A tryptophan on a surface loop is the landmark of this site on the enoyl-CoA hydratase/carnithine racemase from Pseudacidovorax. Nonpolar side chains lie around it, with charged residues further out. The binder is a 65-residue minibinder of two helices joined by a loop.

Target sequence: MTVDVATPDTPLLTYAGGIATIRLNRPASSNWVRGEDLRWMLSTLLALDADPAVRVVVLTANTGGQGRPVFCGGYEITQPGAEDQEALFASLSTALTQMRPITLCALTGAVYGPALDLVLACDIRVAVSGTTLHLPLEMSPLHSRSFQARLVQHLGIDGTRRALLSGRAITVEELSLRGVFEGVVRPDAFDGYVGVLARQIAAQDPAVVQHVKRTLETVVQGCSSAAGAPRSIRSGCGALSSRPPMPPS

Starting binder sequence: SEEEELKELHREYKKHFDEYADYVYEHKDASDDDEEVAEEEFRLGRKLGKAYRKAKRVYRRLLRQ

Predicted complex (target, then binder):
């Protein structure tokens, strides 16, 4: 008989009214994710993507009983499985950006290291006031150009330099000034705010919402491909029939 | 063994995570120009990052086996 079977400690899935909620559920260990959690989450996101009744996917975390609220501290690296956890993390980030439902991150506590990529990969973010994001320099995945690009996309070049080089925490209030967070909300109003927002998104025409998400992702990928483009003041008026794509031409 | 080494390195990583996270949380209201807090956050963050990298290096070796 095992002592640790009293409650499931894998992420929890709940569903109602077109809104699926994935809740990280290892609060006693700062919501560090394990390889099994990552596999479960990826499988779950793929299944939710395939279900046309799912309109919104909320990613959140149980911070109950924590002295300092932590949304996700990163991933545990205790026993390598058959899979590369970094690859699983990247697959999760890709799924969140590309899946058909709108993804909403309900940030209930501090985020550390690579877990920030999941937060930034969601379409929309809401945070509890006073929440902080942390990227100590040597913990940052410096070789991940997609993560670095996502950081610059959301934090700007100066915010990215602060996060990577100074190692100082960034508040959600600071990032809200850049539009990164749809709302920064007191703890006692947070669940209600998230619920209203998720229902509002779920009530919209799914064909229109999916088109907008897909279109915006194409624009974002086009901008990332052109990231090294020179500063040109030339106007684009007078396009030719063979006008090159914006980035490398 | 490398498996036993990884367990110890993970224990150190978790210890440094808790130290860093506790310190930052305890000083979340400190002024941005508090040099002592800024220096300590940087120091603890570096220790956390180094512990992470050490554990990650052994993890990657075991993954390739």
């Amino acid at each position: 008989m095992t002592v640790d079977v009293a409650t499931p400690d894998t992420p929890l899935l709940t569903y109602a009214g077109g809104i699926a909620t994935i809740r990280l559920n290892r609060p006693a260990s700062s919501n560090w994710v394990r390889g099994e959690d990552l596999r479960w989450m990826l499988s779950t996101l793929l299944a939710l993507d395939a279900d046309p009744a799912v309109r919104v996917v909320v990613l959140t975390a149980n911070t109950g009983g924590q002295g300092r609220p932590v949304f996700c501290g990163g991933y545990e690296i205790t026993q390598p499985g058959a899979e590369d956890q970094e690859a699983l993390f990247a697959s999760l980030s890709t799924a969140l950006t590309q899946m058909r439902p709108i993804t909403l991150c309900a940030l209930t506590g501090a985020v550390y290291g690579p877990a920030l990529d999941l937060v930034l990969a969601c379409d929309i973010r809401v945070a509890v006031s006073g929440t902080t994001l942390h990227l100590p320099l040597e913990m940052s995945p410096l070789h991940s150009r997609s993560f670095q690009a996502r950081l610059v996309q959301h934090l700007g070049i100066d915010g990215t330099r602060r996060a990577l080089l100074s190692g100082r925490a960034i508040t959600v209030e600071e990032l809200s000034l850049r539009g990164v967070f749809e709302g920064v909300v007191r703890p006692d109003a947070f669940d209600g705010y998230v619920g209203v927002l998720a229902r509002q998104i779920a009530a919209q025409d799914p064909a229109v919402v999916q088109h907008v998400k897909r279109t915006l992702e194409t624009v974002v990928q086009g901008c990332s491909s052109a990231a090294g483009a020179p500063r040109s003041i030339r106007s684009g008026c007078g396009a030719l029939s063979s006008r090159p794509p914006m980035p490398p031409s | 063994s490398e498996e036993e080494e990884l367990k110890e390195l993970h224990r150190e990583y978790k210890k440094h995570f808790d130290e860093y996270a506790d310190y930052v949380y305890e000083h979340k209201d400190a002024s941005d120009d508090d040099e002592e807090v800024a220096e300590e956050e940087f120091r603890l963050g570096r220790k956390l990052g180094k512990a992470y990298r050490k554990a990650k290096r052994v993890y990657r070796r075991l993954l390739r086996q």

All structures here are computed models, and every effect on binding is predicted from them rather than measured. Each design is compared with its parent, the best binder up to that point. Swaps are always in the binder, and target residues are labelled as such.

## Design 1: Y13M+A55F

As a result of Y13M+A55F, predicted affinity is essentially neither gained nor lost. On helix 1, Y13 lies against target W32, I77 and M139, whereas methionine retains only the tryptophan. On helix 2, F55 meets target I77 as alanine did. A new salt bridge from K14 to target E76 may offset the losses, although it also appears with many unrelated swaps. The starting binder remains the parent.

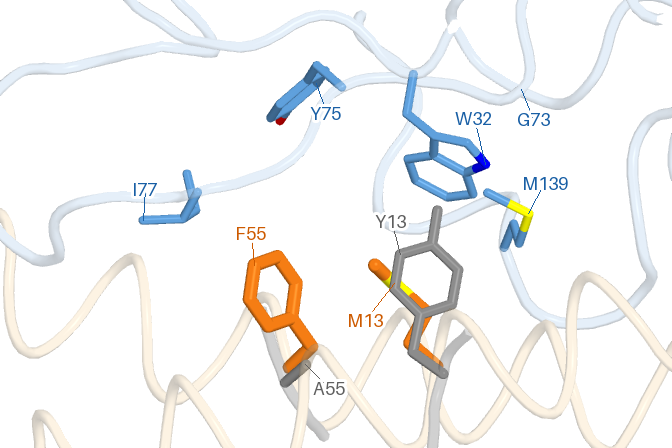
Y13M+A55F near target W32, I77 and M139, with old side chains in gray, new ones in orange and target residues in blue. The close-ups each come from a single predicted structure, whose polar contacts are dashed; the description keeps to bonds found in a majority of the models.

## Design 2: D18W+A21V

D18W+A21V renders the binder far less potent in predicted binding. In the parent, D18 forms a salt bridge with target R68, and A21 sits against target R68 and Y112. The variant cannot be placed reliably, so its contacts are unknown. Lost charge pairing and crowding along helix 1 are both plausible causes.

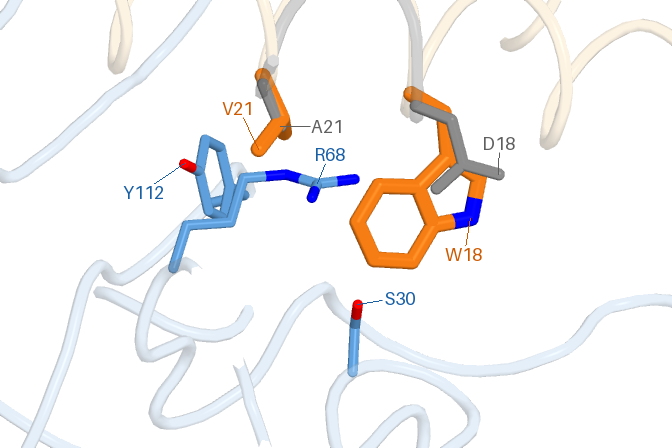
D18W+A21V with target S30, R68 and Y112.

## Design 3: F17V+R46M

F17V+R46M is expected to weaken the complex. The F17 ring on helix 1 spans target S30, W32, G73 and Y112, of which valine reaches only the last. Methionine at 46 gains contact with target L137 and E138, so the missing ring is the likelier cause, though neither swap is tested alone.

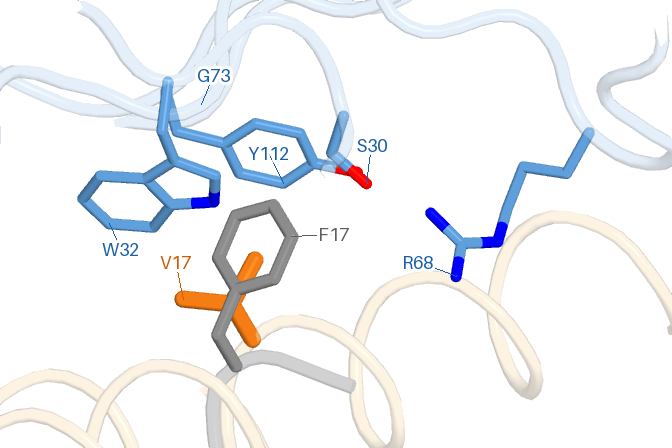
F17V among target S30, W32, G73 and Y112.

## Design 4: G45N+L48S

With G45N+L48S, modelled affinity stays about level. Where glycine only grazed target P136, N45 rests against it and hydrogen bonds to the backbone of target L137 and G167. One turn along helix 2, serine gives up the leucine's contact with target M139. The gain and the loss may cancel.

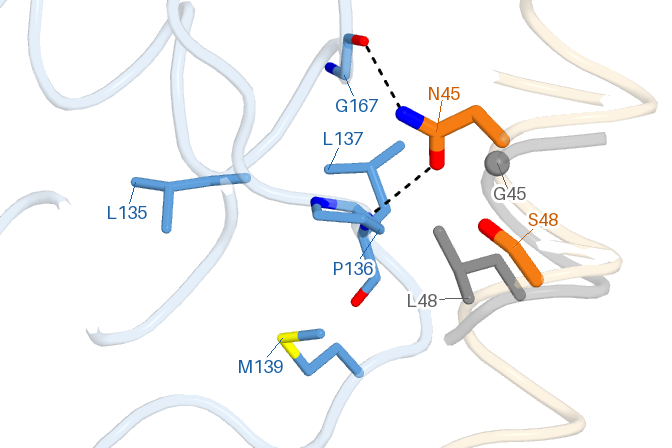
G45N+L48S beside target P136, L137, M139 and G167.

## Design 5: Y52W+L62I

Y52W+L62I makes the binder neither clearly more nor less potent in the prediction. Tryptophan trades the tyrosine's hydrogen bond to target Y75 for packing against target Y75 and I77, while still touching target M139. Near the end of helix 2, isoleucine meets target P80 as leucine did. Both swaps conserve side-chain character, which probably explains the tolerance.

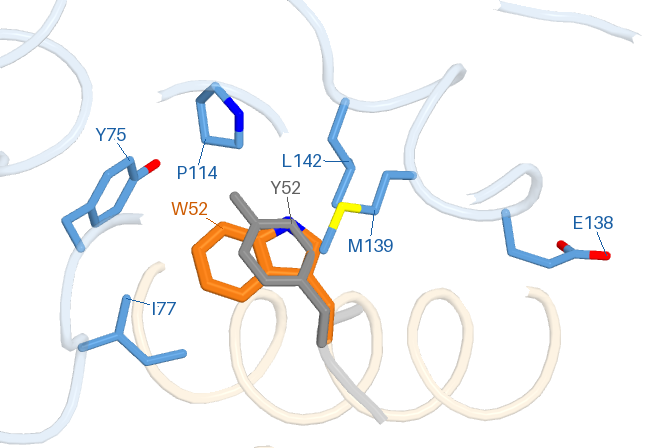
Y52W with target Y75, I77 and M139.

## Design 6: H10M+Y59F

H10M+Y59F is expected to leave the complex about as stable as before. Methionine reproduces the histidine's contacts with target W32, E76, I77 and T78, and phenylalanine keeps those of tyrosine with target I77, P80 and Q85. Neither the imidazole nor the hydroxyl appears essential in this parent.

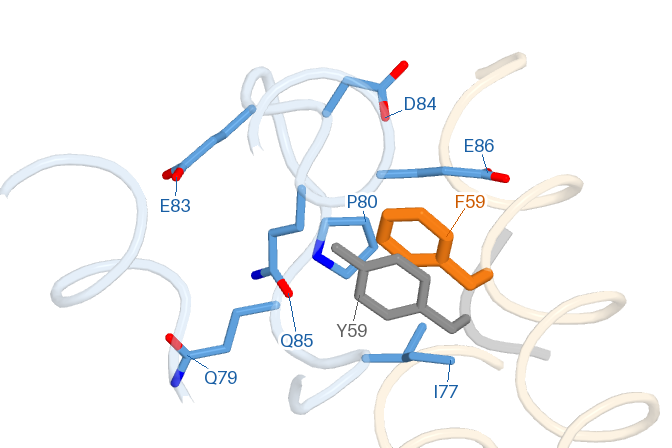
Y59F next to target I77, P80 and Q85.

## Design 7: D18N+Y25I

As a result of D18N+Y25I, predicted affinity is lost. The salt bridge from D18 to target R68 becomes a hydrogen bond from a neutral amide. Isoleucine at 25 still touches that arginine but no longer reaches target P69. Either change could loosen the hold of helix 1 on this loop.

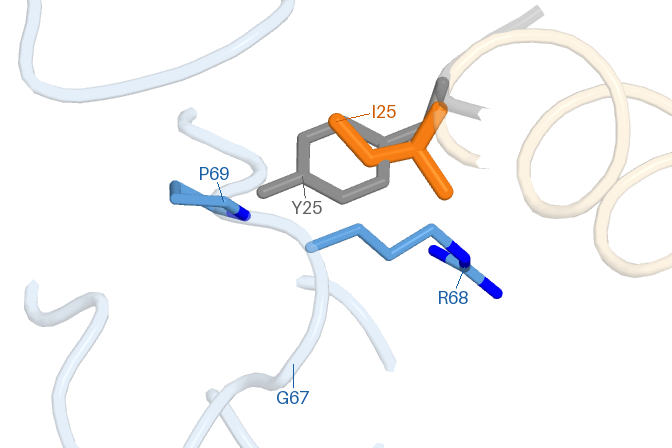
Y25I alongside target G67, R68 and P69.

## Design 8: L9A+H10N

L9A+H10N leaves the binder about equally potent in modelled binding. Position 9 makes no lasting contact with either side chain. Asparagine at 10 gives up the histidine's broad packing but stays on target I77 and hydrogen bonds to its backbone, which may compensate.

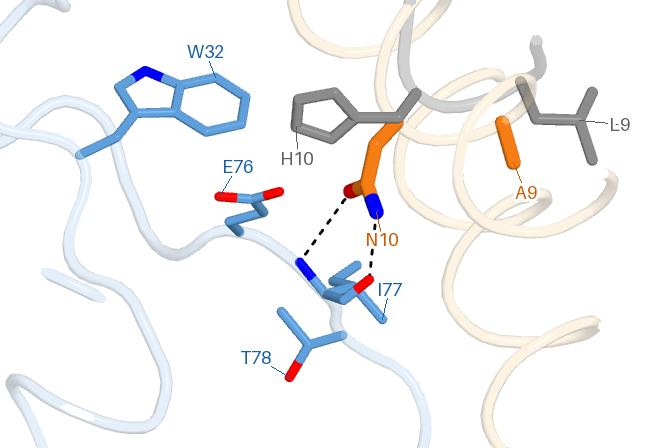
L9A+H10N with target W32, E76, I77 and T78.

## Design 9: R60M+L63D

R60M+L63D is expected to have little effect on the strength of the complex. Methionine drops the salt bridge from R60 to target E86. At 63, leucine's contact with target E83 and D84 gives way to a hydrogen bond from aspartate to the backbone of target G81. This end of helix 2 seems permissive, and the parent is still the starting binder.

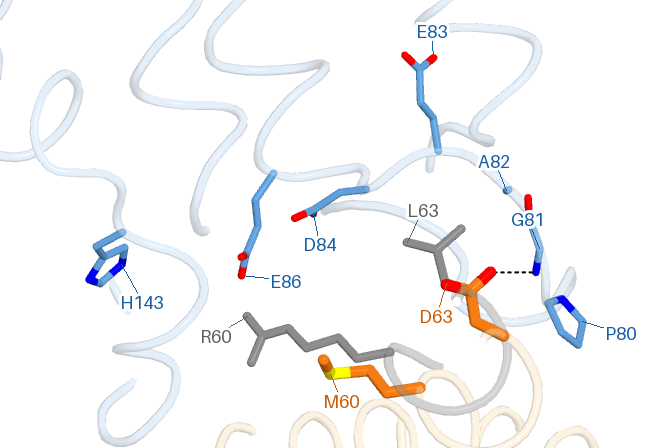
R60M+L63D near target G81, E83, D84 and E86.

## Design 10: Y20E+L63F

As a result of Y20E+L63F, predicted affinity is gained. Y20 lay against target Y112, H134 and P136 and hydrogen bonded to the histidine. Glutamate, a good acceptor, bonds to both target Y112 and H134. F63 loses the leucine's contacts and finds no stable partner in this model.

Elsewhere, E41 pairs with target R168, F42 meets target S166, and L48 shifts from target M139 toward target Y112. These contacts suggest that E20 matters more, but the swaps are not separated. Both are carried forward in the new parent.

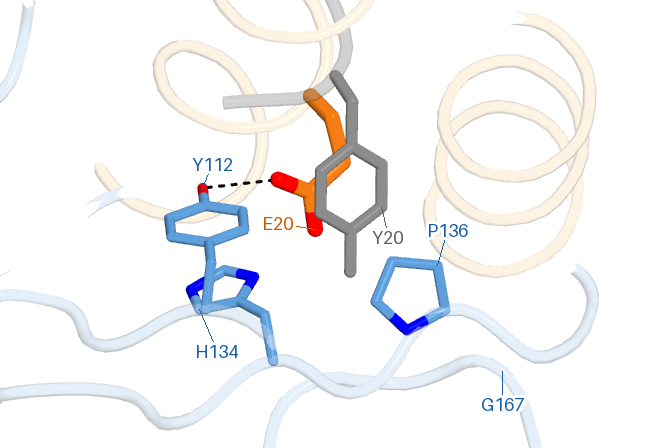
Y20E with target Y112, H134 and P136.

## Design 11: L6T+F17Y

L6T+F17Y renders the binder much less potent in predicted binding, and no dependable bound arrangement emerges. In the parent, L6 touches target T78, while F17 fits among target S30, W32, G73 and Y112. An added hydroxyl may be hard to accommodate there. That would agree with the sensitivity suggested by design 3, although threonine at 6 could also contribute.

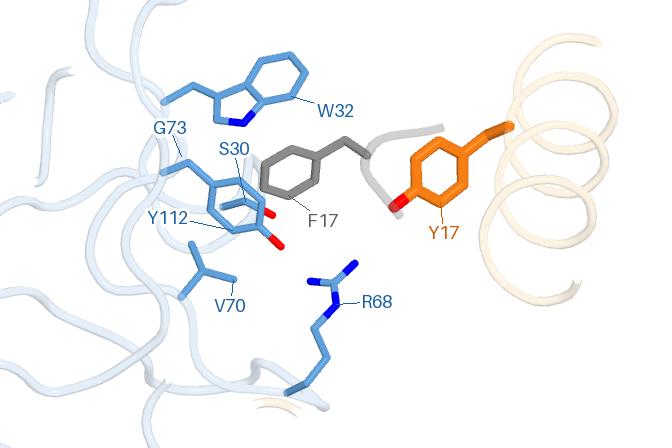
F17Y laid onto the parent's pose, with target S30, W32, V70, G73 and Y112.

## Design 12: L48V+R60W

L48V+R60W is expected to weaken the complex. The shorter valine keeps target P136 but loses target Y112, and tryptophan forfeits the salt bridge to target E86 with nothing in return. Design 9 tolerated losing that bridge, which points tentatively to valine. Serine at 48 was tolerated too, but in another parent and with N45 possibly compensating.

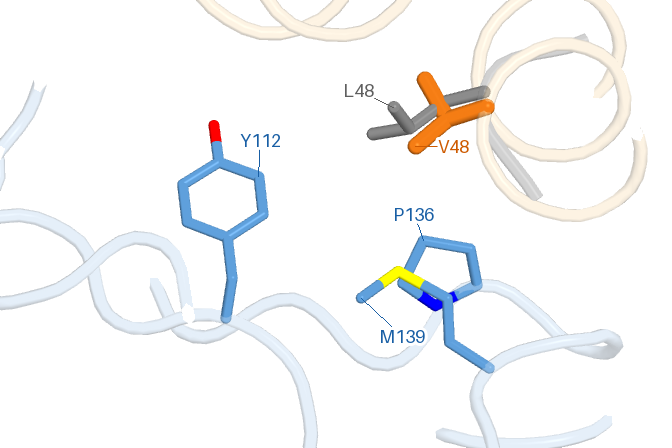
L48V beside target Y112, P136 and M139.

## Design 13: H10S+Y52W

With H10S+Y52W, computed affinity is neither appreciably gained nor lost. Serine keeps contact with target T78 but loses the histidine's packing on target W32 and hydrogen bond to target E76. W52 retains target I77 and M139 while leaving target Y75. The contacts do not explain why these losses cost so little, though both positions have tolerated swaps before.

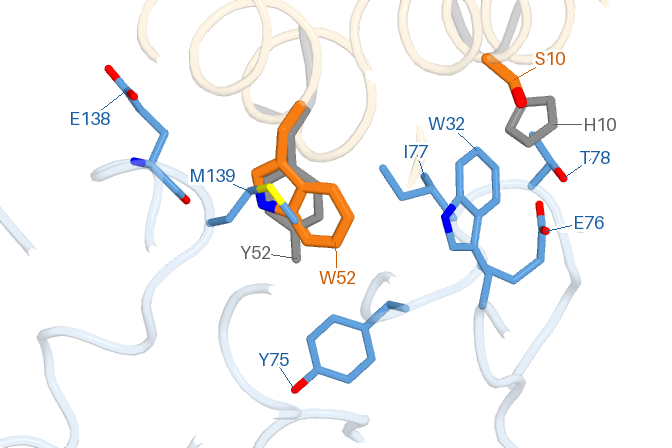
H10S+Y52W among target W32, Y75, E76, I77, T78 and M139.

## Design 14: L48F+R53M

L48F+R53M renders the binder more potent in predicted binding. Leucine touched target Y112 and P136, whereas phenylalanine spans target W32, P136 and M139. Methionine at 53 surrenders the salt bridge with target E138, but still lies against that residue and adds target M139 and L142.

Y13 also gains a hydrogen bond to the backbone of target I77, and K14 pairs with target E76. Fuller burial of the nonpolar patch by helix 2 is a reasonable explanation, with the share of each swap unknown. This design becomes the parent.

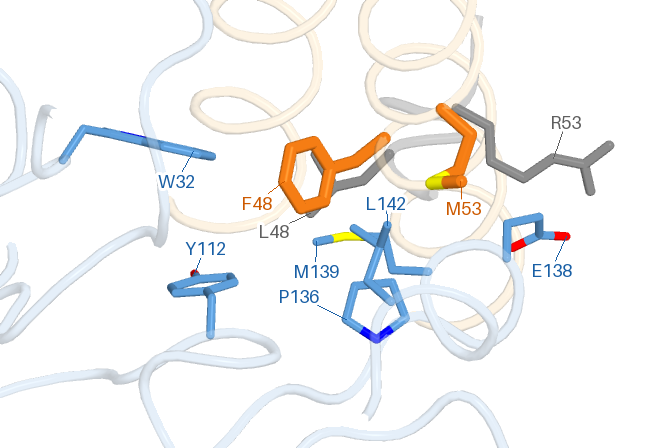
L48F+R53M with target W32, P136, E138, M139 and L142.

## Design 15: D32E+F63W

D32E+F63W is expected to leave the strength of the complex roughly unchanged. In the binder's loop, E32 preserves the backbone hydrogen bond to target R168 and adds a salt bridge to target R162. It also approaches the negatively charged target E174, which may cancel the benefit. F63 rests on target P80 and G81 in this parent, whereas tryptophan only brushes the glycine. Neither swap is kept.

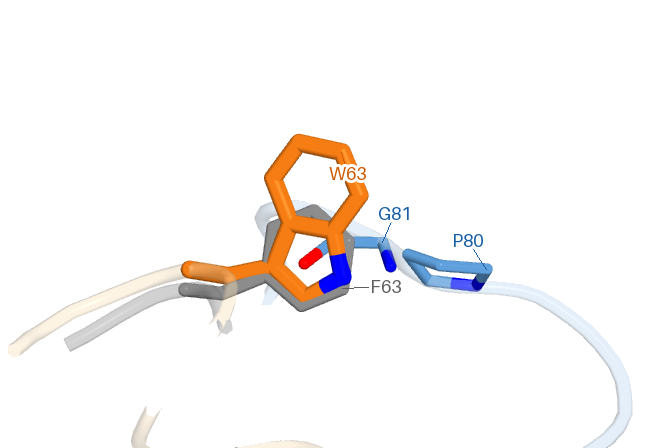
F63W near target P80 and G81.

## Design 16: R46E+R60L

As a result of R46E+R60L, predicted affinity is about the same. The arginines' salt bridges to target E138 and E86 disappear, and E46 brings a like charge close to target E138. The contacts alone do not account for this tolerance, though salt bridges often contribute little when water competes for the charges. The parent is retained.

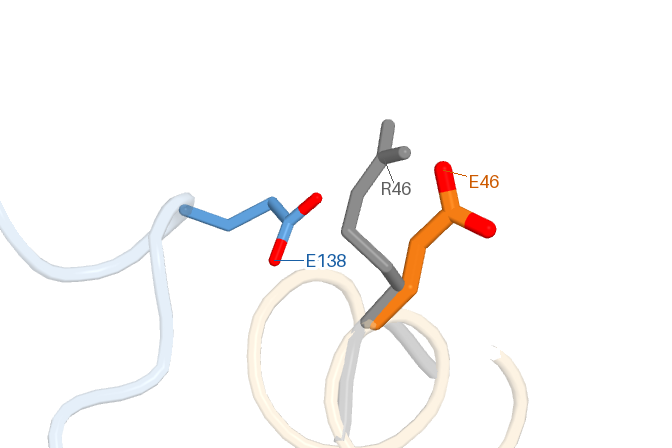
R46E beside target E138.

## The resulting binder

The best binder overall is design 14, which carries Y20E+L48F+R53M+L63F. It is predicted to bind far better than the starting sequence, and its interface is modelled with confidence.

Final binder sequence: SEEEELKELHREYKKHFDEEADYVYEHKDASDDDEEVAEEEFRLGRKFGKAYMKAKRVYRRLFRQ

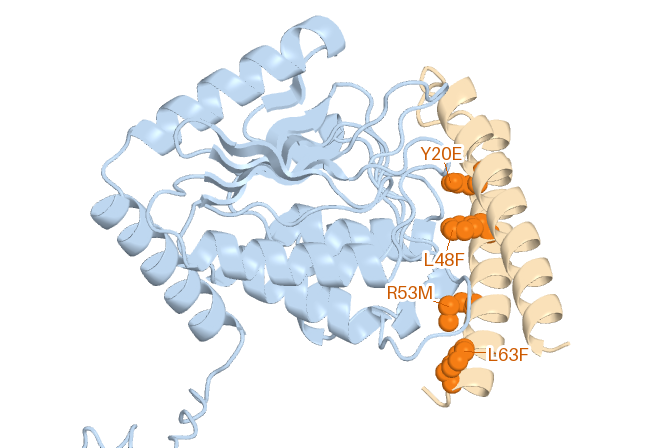
The whole final complex, with the target in pale blue, the binder in pale orange and side chains that differ from the start as orange spheres.

## What the target asks of a binder

The predictions favor a nonpolar center built from both helices: phenylalanine at 17 against target W32 and Y112, phenylalanine at 48 reaching target W32 and M139, and methionine at 53 over target M139 and L142. Either tyrosine or tryptophan serves at 52. Beside this center, they favor glutamate at 20 for target Y112 and H134, and an acidic D18, a small A21 and an aromatic Y25 around target R68. Because the swaps came in pairs, these individual preferences remain inferences.

Positions 10 and 63 accept varied side chains, and the salt bridges from 46 and 60 appear dispensable. The changes to avoid, according to the predictions, are shrinking or hydroxylating F17, removing the charge at 18, adding bulk at 18 and 21, trading the ring at 25 for isoleucine, and shortening 48 without a compensating contact.